The starting design is a nanobody that sits against a Rieske domain-containing protein from Mortierellaceae. Its structures and binding outcomes are all computational predictions, with nothing measured by experiment.

Target sequence: MIKVIEIPQPGRYPPQKRIAVSFFHNKWYAFINICPHQGSALSRGTMTDIEDMGIVWGAGVTCSLHSWTFDVSSGQSDSTRFVIDTHDVKEIDGHVFVSEKPKNGHIAGPRRDFGGREMN

Starting nanobody, numbered sequentially rather than by an antibody scheme: QVQLVESGGGLVQAGDSLRLSCAASGRTFRINPMGWFRQAPGKERERVASINYDGSDTDYADSVKGRFTISRDNAKRTLYLQMNTLKPEDTAVYYCAALYGLRELYWGQGTQVTVSS

Predicted starting complex, target first:
């Protein structure tokens, strides 16, 4: 299950952006709720293991419309040079906190976030 | 494409330490999950340790937990394996691997580690 929250995006309009949040295989993940292809909601997609040789290398989210997969830690894709913003998540006293700034700002690649809100 | 070159192997005594390095070159705009694997004569290649893109998430084979430490330095494009308290059963060719584009696994040529009792 992928849930959606809003967080501030300082200096930008609209002033909030939509963030998908998921607990997957005992870890929290947070990422922009927007597939860069056409702006569809990644929360309608599927969390999956990034797997090869029987080894789980990480977690990804696959867009429901076009089947692009993004690594939910690095933001990098199997299909495209687009990168999605990912965010730090921590759990303190049963509450989940998501960082305001992306954790992957150093990862090269174009971000296409349609203003921080999914298209439809 | 990605090129991986391992170094740091050698012949050591049981109980010794070694540090393996893997220099990555090639596609300059991706930071990939990486890992160390090993293959002893007559055995299948096995995962020793793996690490995500920024080092925040690591995993180890049970046989090496507490003795081996995987790390990476992304500025130097280098992956490391610190191997402490080496045992004869750690004898193998050690391979560096990187999962590029979430789909392509690239391998180095390997470096021999031999631990005598």
């Amino acid at each position: 299950m992928i849930k959606v929250i809003e967080i501030p995006q300082p200096g930008r309009y609209p002033p909030q952006k939509r963030i998908a949040v998921s607990f997957f295989h005992n870890k929290w993940y947070a990422f922009i709720n927007i597939c860069p292809h056409q702006g569809s909601a990644l929360s309608r997609g599927t969390m999956t293991d990034i797997e090869d040789m029987g080894i789980v290398w990480g977690a990804g989210v696959t867009c429901s419309l076009h089947s692009w997969t993004f690594d939910v830690s690095s933001g990098q894709s199997d299909s495209t040079r687009f990168v999605i913003d990912t965010h730090d998540v921590k759990e303190i006293d049963g509450h989940v906190f998501v960082s305001e700034k992306p954790k992957n700002g150093h990862i090269a690649g174009p971000r296409r976030d349609f203003g921080g809100r999914e298209m439809n | 494409q990605v090129q991986l070159v391992e170094s740091g192997g050698g012949l050591v005594q049981a109980g010794d330490s070694l540090r393996l390095s893997c220099a990555a070159s090639g596609r300059t705009f991706r930071i990939n999950p990486m890992g160390w694997f090993r293959q002893a004569p007559g055995k299948e290649r096995e995962r020793v340790a793996s690490i995500n893109y920024d080092g925040s998430d690591t995993d180890y084979a049970d046989s090496v937990k507490g003795r081996f430490t995987i790390s990476r330095d992304n500025a130097k494009r280098t992956l490391y394996l610190q191997m402490n308290t080496l045992k004869p059963e750690d004898t193998a060719v050690y391979y560096c691997a990187a999962l590029y584009g979430l789909r392509e696994l690239y391998w180095g040529q390997g470096t021999q580690v031999t631990v005598s009792s």

The binder's P33, F37, S50, L99 and L105 surround target W57. In CDR3, L102 lies against target I50, T69, D71, S77 and D78, while R103 forms a salt bridge with that aspartate. In CDR1, R30 and I31 hydrogen-bond to target S77 and Q76. In CDR2, Y53 rests on target S73, S74 and I107, and D57 pairs with target K27. Each variant is compared with the parent sequence, the best design so far.

## Variant 1

Problem: Y to L at position 53 would impair predicted recognition of the target. True?

Solution: True, and severely. The tyrosine packs against a target loop and hydrogen-bonds to the backbone of its S73. Leucine has neither ring nor hydroxyl, which may be why no reliable pose emerges.

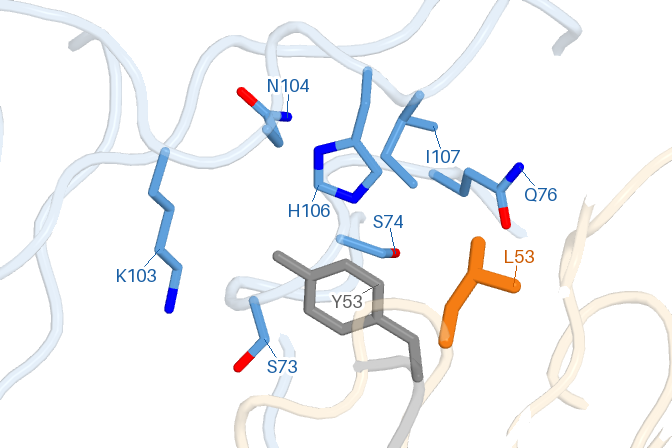
Y to L at position 53 near target S73, S74 and I107, with the old side chain gray, the new one orange and target residues blue. Dashes in these pictures mark polar contacts in a single prediction; the description keeps to bonds found in a majority of the models.

## Variant 2

Problem: Does P to G at position 33 make this a better binder in the model?

Solution: No, it is about the same. Glycine gives up most of proline's contact with target W57, but new CDR1 bonds to target S74, Q76 and D78 may compensate. The parent stays.

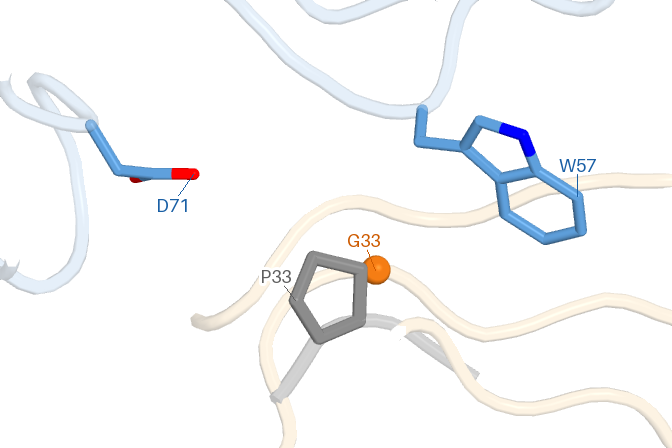
P to G at position 33, beside target W57 and D71.

## Variant 3

Problem: Briefly: P to G at position 33, D to T at 57, L to F at 102, and predicted binding?

Solution: Little effect, so the parent stays. Glycine again eases off target W57, and threonine loses the salt bridge to target K27. Phenylalanine keeps leucine's contacts and adds target F70, while binder D54 pairs with target K103. Gains and losses may cancel.

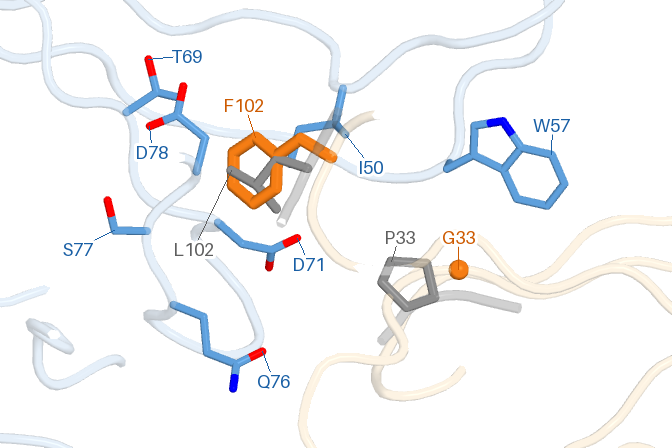
L to F at position 102 and P to G at 33, with target I50, W57, T69 and D78.

## Variant 4

Problem: Is predicted binding lost with G to M at position 35, L to F at 99 and L to T at 102?

Solution: Yes, it falls steeply, with no dependable pose. Methionine adds bulk near target W57, phenylalanine enlarges another neighbor of that ring, and threonine shortens a well-packed side chain. Crowding or lost packing is plausible, but the mutations cannot be judged separately.

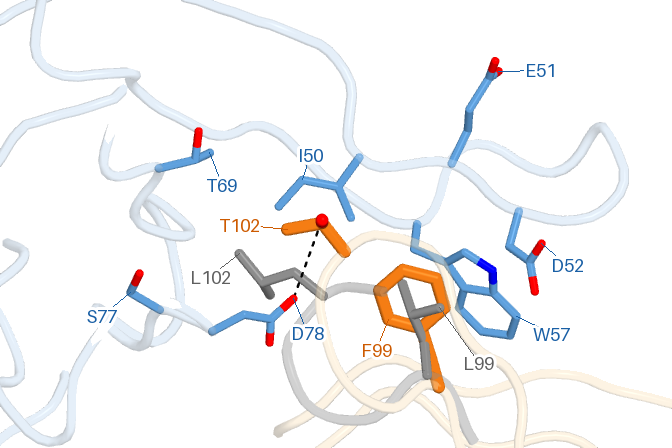
L to T at position 102 and L to F at 99, with target I50, D52, W57 and T69.

## Variant 5

Problem: F to S at position 29 would impair predicted recognition. True?

Solution: True. The phenylalanine has no steady target contact, so it may instead shape CDR1. Serine's backbone bonds to target Q76 and binder N32 gains hydrogen bonds, but binder I31 lets go of target Q76 and I107.

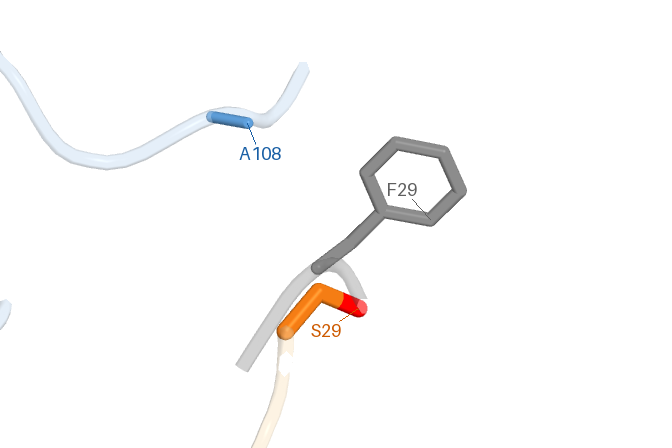
F to S at position 29, with target A108.

## Variant 6

Problem: Does P to I at position 33 improve predicted binding?

Solution: No, it is far worse, and the model cannot place the binder with confidence. Since glycine is tolerated, the space beside target W57 probably suits compact residues better than a branched one.

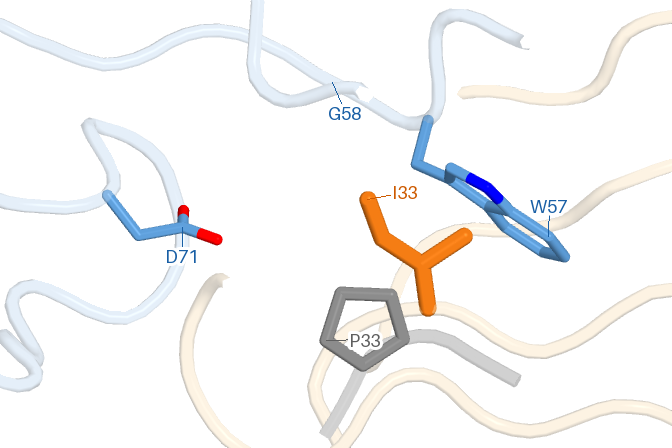
P to I at position 33, near target W57, G58 and D71.

## Variant 7

Problem: Briefly: L to I at position 105 and computed binding?

Solution: It is greatly impaired. Isoleucine keeps target D52 and W57 but loses M53, and binder L99, L102 and R103 each shed a contact. Branching closer to the backbone seems to disturb the fit of CDR3.

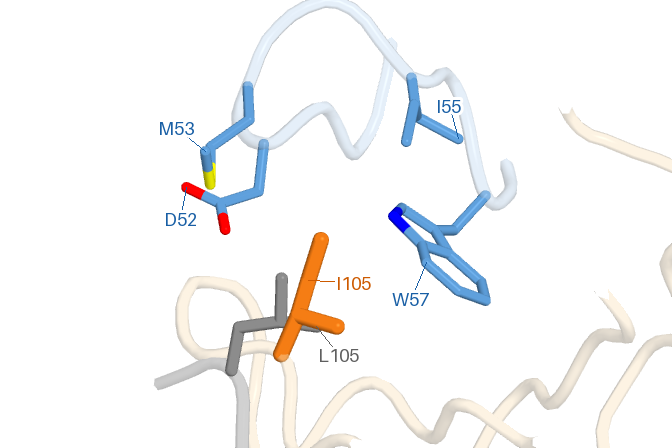
L to I at position 105, with target D52, M53, I55 and W57.

## Variant 8

Problem: Is predicted binding lost with R to H at position 30, Y to L at 53 and G to A at 101?

Solution: Yes, heavily, and no trustworthy pose remains. Histidine replaces the arginine that bonds to target S77, and alanine adds a methyl near target D78. Leucine at 53 is already very damaging alone, so we learn little about either.

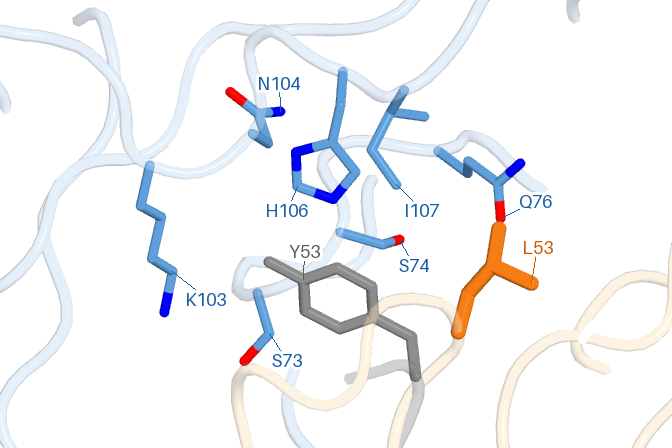
Y to L at position 53, with target S73, S74 and I107.

## Variant 9

Problem: Y to R at position 53, L to V at 99 and L to I at 102 would impair predicted recognition. True?

Solution: True, drastically, leaving the pose uncertain. The ring against the target's S73 loop is gone, and both CDR3 leucines, which meet target W57 and I50 respectively, become beta-branched. Any of these could be responsible.

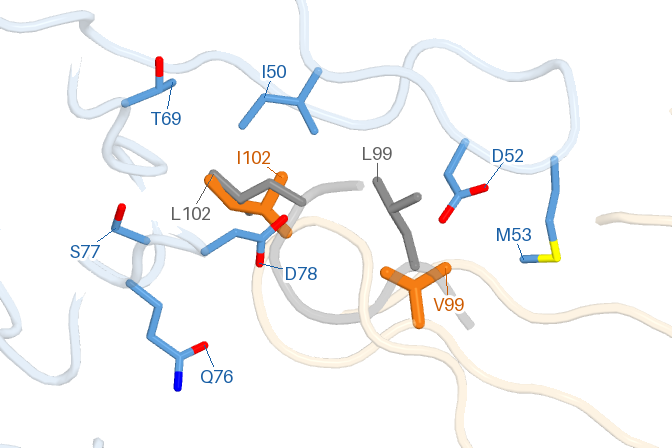
L to I at position 102 and L to V at 99, near target I50, D52 and T69.

## Variant 10

Problem: Does R to N at position 103 make a better binder, by prediction?

Solution: No, a worse one. Short, neutral asparagine loses the packing and salt bridge with target D78 and only grazes target D52. A new backbone bond from binder L102 to that D78 apparently does not make up the difference.

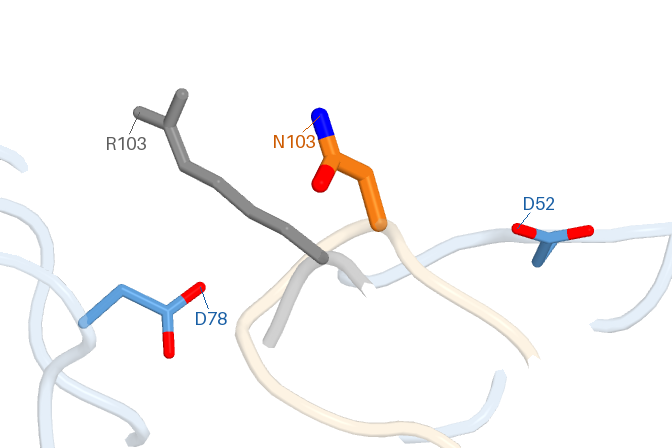
R to N at position 103, with target D52 and D78.

## Variant 11

Problem: Briefly: R to K at position 30 and predicted binding?

Solution: It is impaired. Lysine keeps the charge and the hydrogen bond to the backbone of target S77, and even adds packing on target Q76. The contacts do not explain the decline.

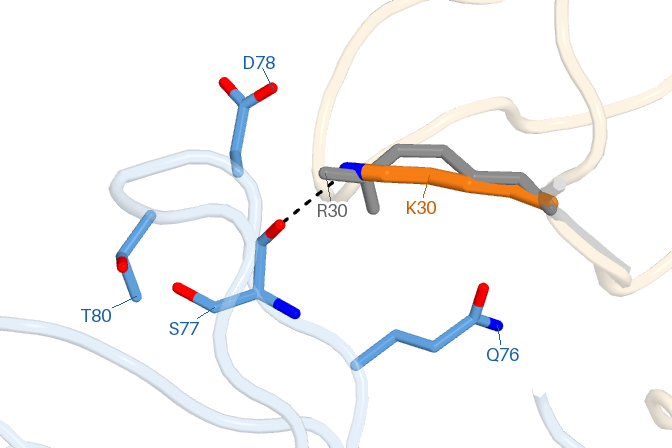
R to K at position 30, beside target Q76, S77 and D78.

## Variant 12

Problem: Is predicted binding lost with L to F at position 99, G to T at 101 and R to Q at 103?

Solution: No, it is gained, and this becomes the parent sequence. Phenylalanine keeps target D52 and W57 and extends to I50 and E51. Threonine packs on target D78, which glycine hardly reached, while glutamine surrenders the salt bridge there. The backbones of binder L102 and L105 now bond to target D78 and D52, respectively. CDR3 seems better seated, though no single mutation can take the credit.

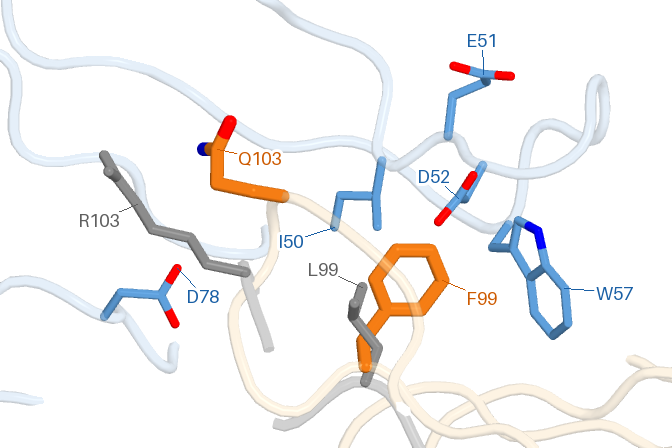
L to F at position 99 and R to Q at 103, with target I50, E51, D52, W57 and D78.

## Variant 13

Problem: I to F at position 31 would impair predicted recognition. True?

Solution: True. Phenylalanine keeps the backbone bond to target Q76 and adds packing on target I107, but binder L102 slips off target I50. The larger ring may shift the binder slightly.

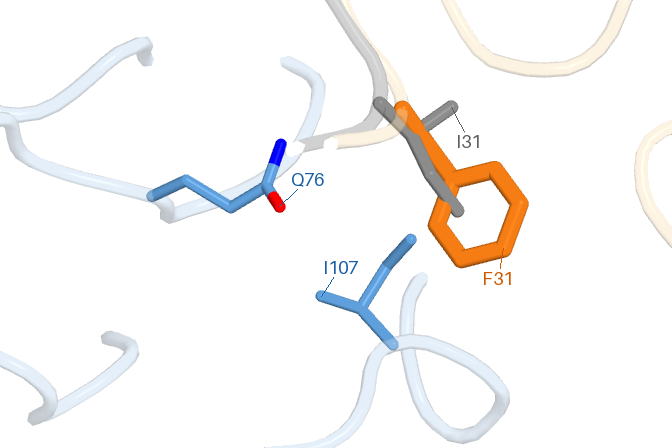
I to F at position 31, with target Q76 and I107.

## Variant 14

Problem: Does Y to D at position 53 improve modelled binding?

Solution: No, it is much worse, with no settled pose. In this parent, tyrosine covers target S73, S74, H106 and I107. Small, charged aspartate is unlikely to replace that broad surface.

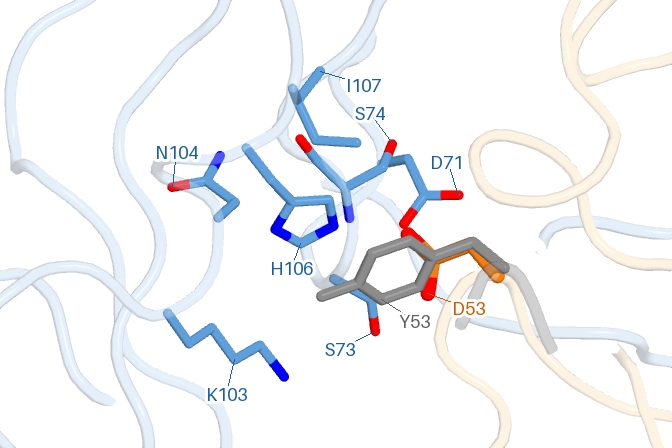
Y to D at position 53, near target S73, S74, H106 and I107.

## Variant 15

Problem: Briefly: P to G at position 33, F to R at 99, L to F at 102, and predicted binding?

Solution: It is sharply impaired. Arginine forms a salt bridge with target D52 but loses I50 and E51, while F102 adds target T69 and S77. Both G33 and binder S50 fall away from target W57. The mutations at 33 and 102 were tolerated in variant 3, so arginine is a suspect, but the parent differs too.

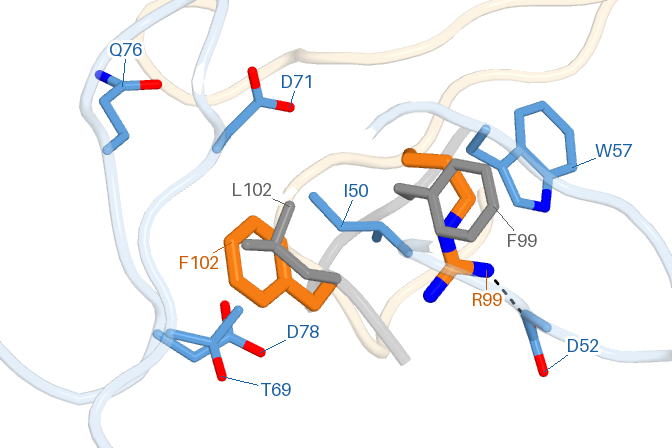
L to F at position 102 and F to R at 99, with target I50, D52, W57 and T69.

## Variant 16

Problem: Is predicted binding lost with R to G at position 30?

Solution: Yes, it drops steeply, and no credible pose is found. Glycine removes the side chain that bonds to the backbone of target S77, and may also loosen CDR1.

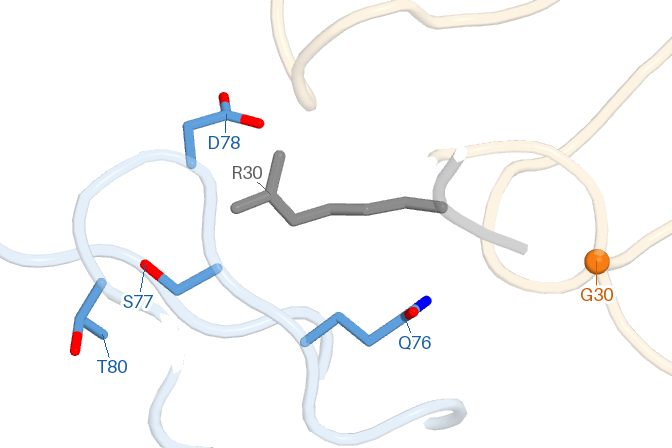
R to G at position 30, laid onto the earlier design's pose, with target Q76, S77 and D78.

## Variant 17

Problem: F to K at position 99 would impair predicted recognition. True?

Solution: Not true; it improves, and the mutation is kept. Lysine releases target E51 but still packs on I50, D52 and W57. Its charge may suit this acidic patch, although no salt bridge appears. Binder T101 now packs on target I50 and T69 and bonds to D78 through its backbone, while binder L102 leaves target I50 and D71.

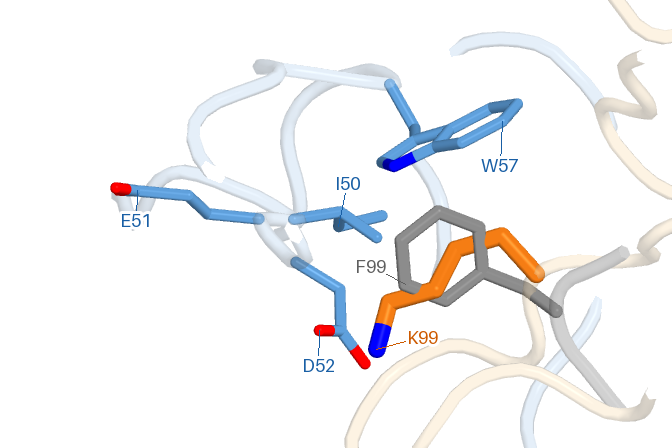
F to K at position 99, with target I50, E51, D52 and W57.

## What this target wants

The best design is variant 17, carrying K99, T101 and Q103. It has a confidently modelled interface and is predicted to bind better than the start.

Final sequence: QVQLVESGGGLVQAGDSLRLSCAASGRTFRINPMGWFRQAPGKERERVASINYDGSDTDYADSVKGRFTISRDNAKRTLYLQMNTLKPEDTAVYYCAAKYTLQELYWGQGTQVTVSS

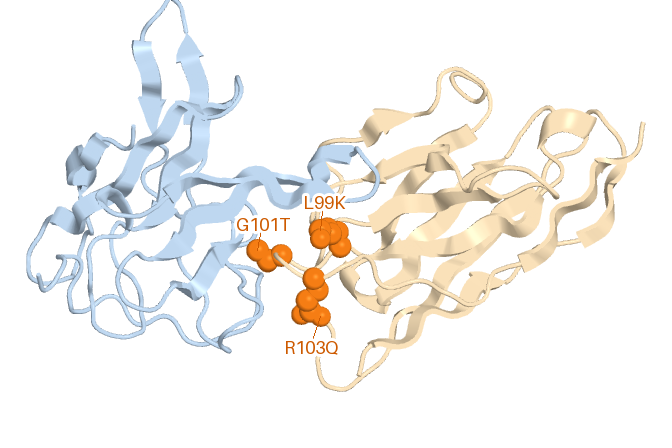
The final complex, with the target pale blue, the binder pale orange and side chains that differ from the start as orange spheres.

The predictions favor a close fit around target W57, supplied by binder P33, F37, S50, K99 and L105. Position 33 should stay compact and 105 should stay leucine. At 99, lysine does better than phenylalanine, perhaps by combining a slender packing chain with positive charge.

They also favor CDR3 backbone bonds to target D52 and D78, as seen with T101, L102, Q103 and L105. In that setting, the binder can do without the salt bridge from position 103. Outside CDR3, they favor arginine at 30 against target Q76 to D78, tyrosine at 53 against target S73, S74 and I107, and keeping binder F29 and I31.

The changes to avoid, by these predictions, are isoleucine at 33 or 105, phenylalanine at 31, serine at 29, asparagine alone at 103, and the tested replacements of R30 and Y53. An added contact or a conserved charge does not by itself ensure better predicted binding.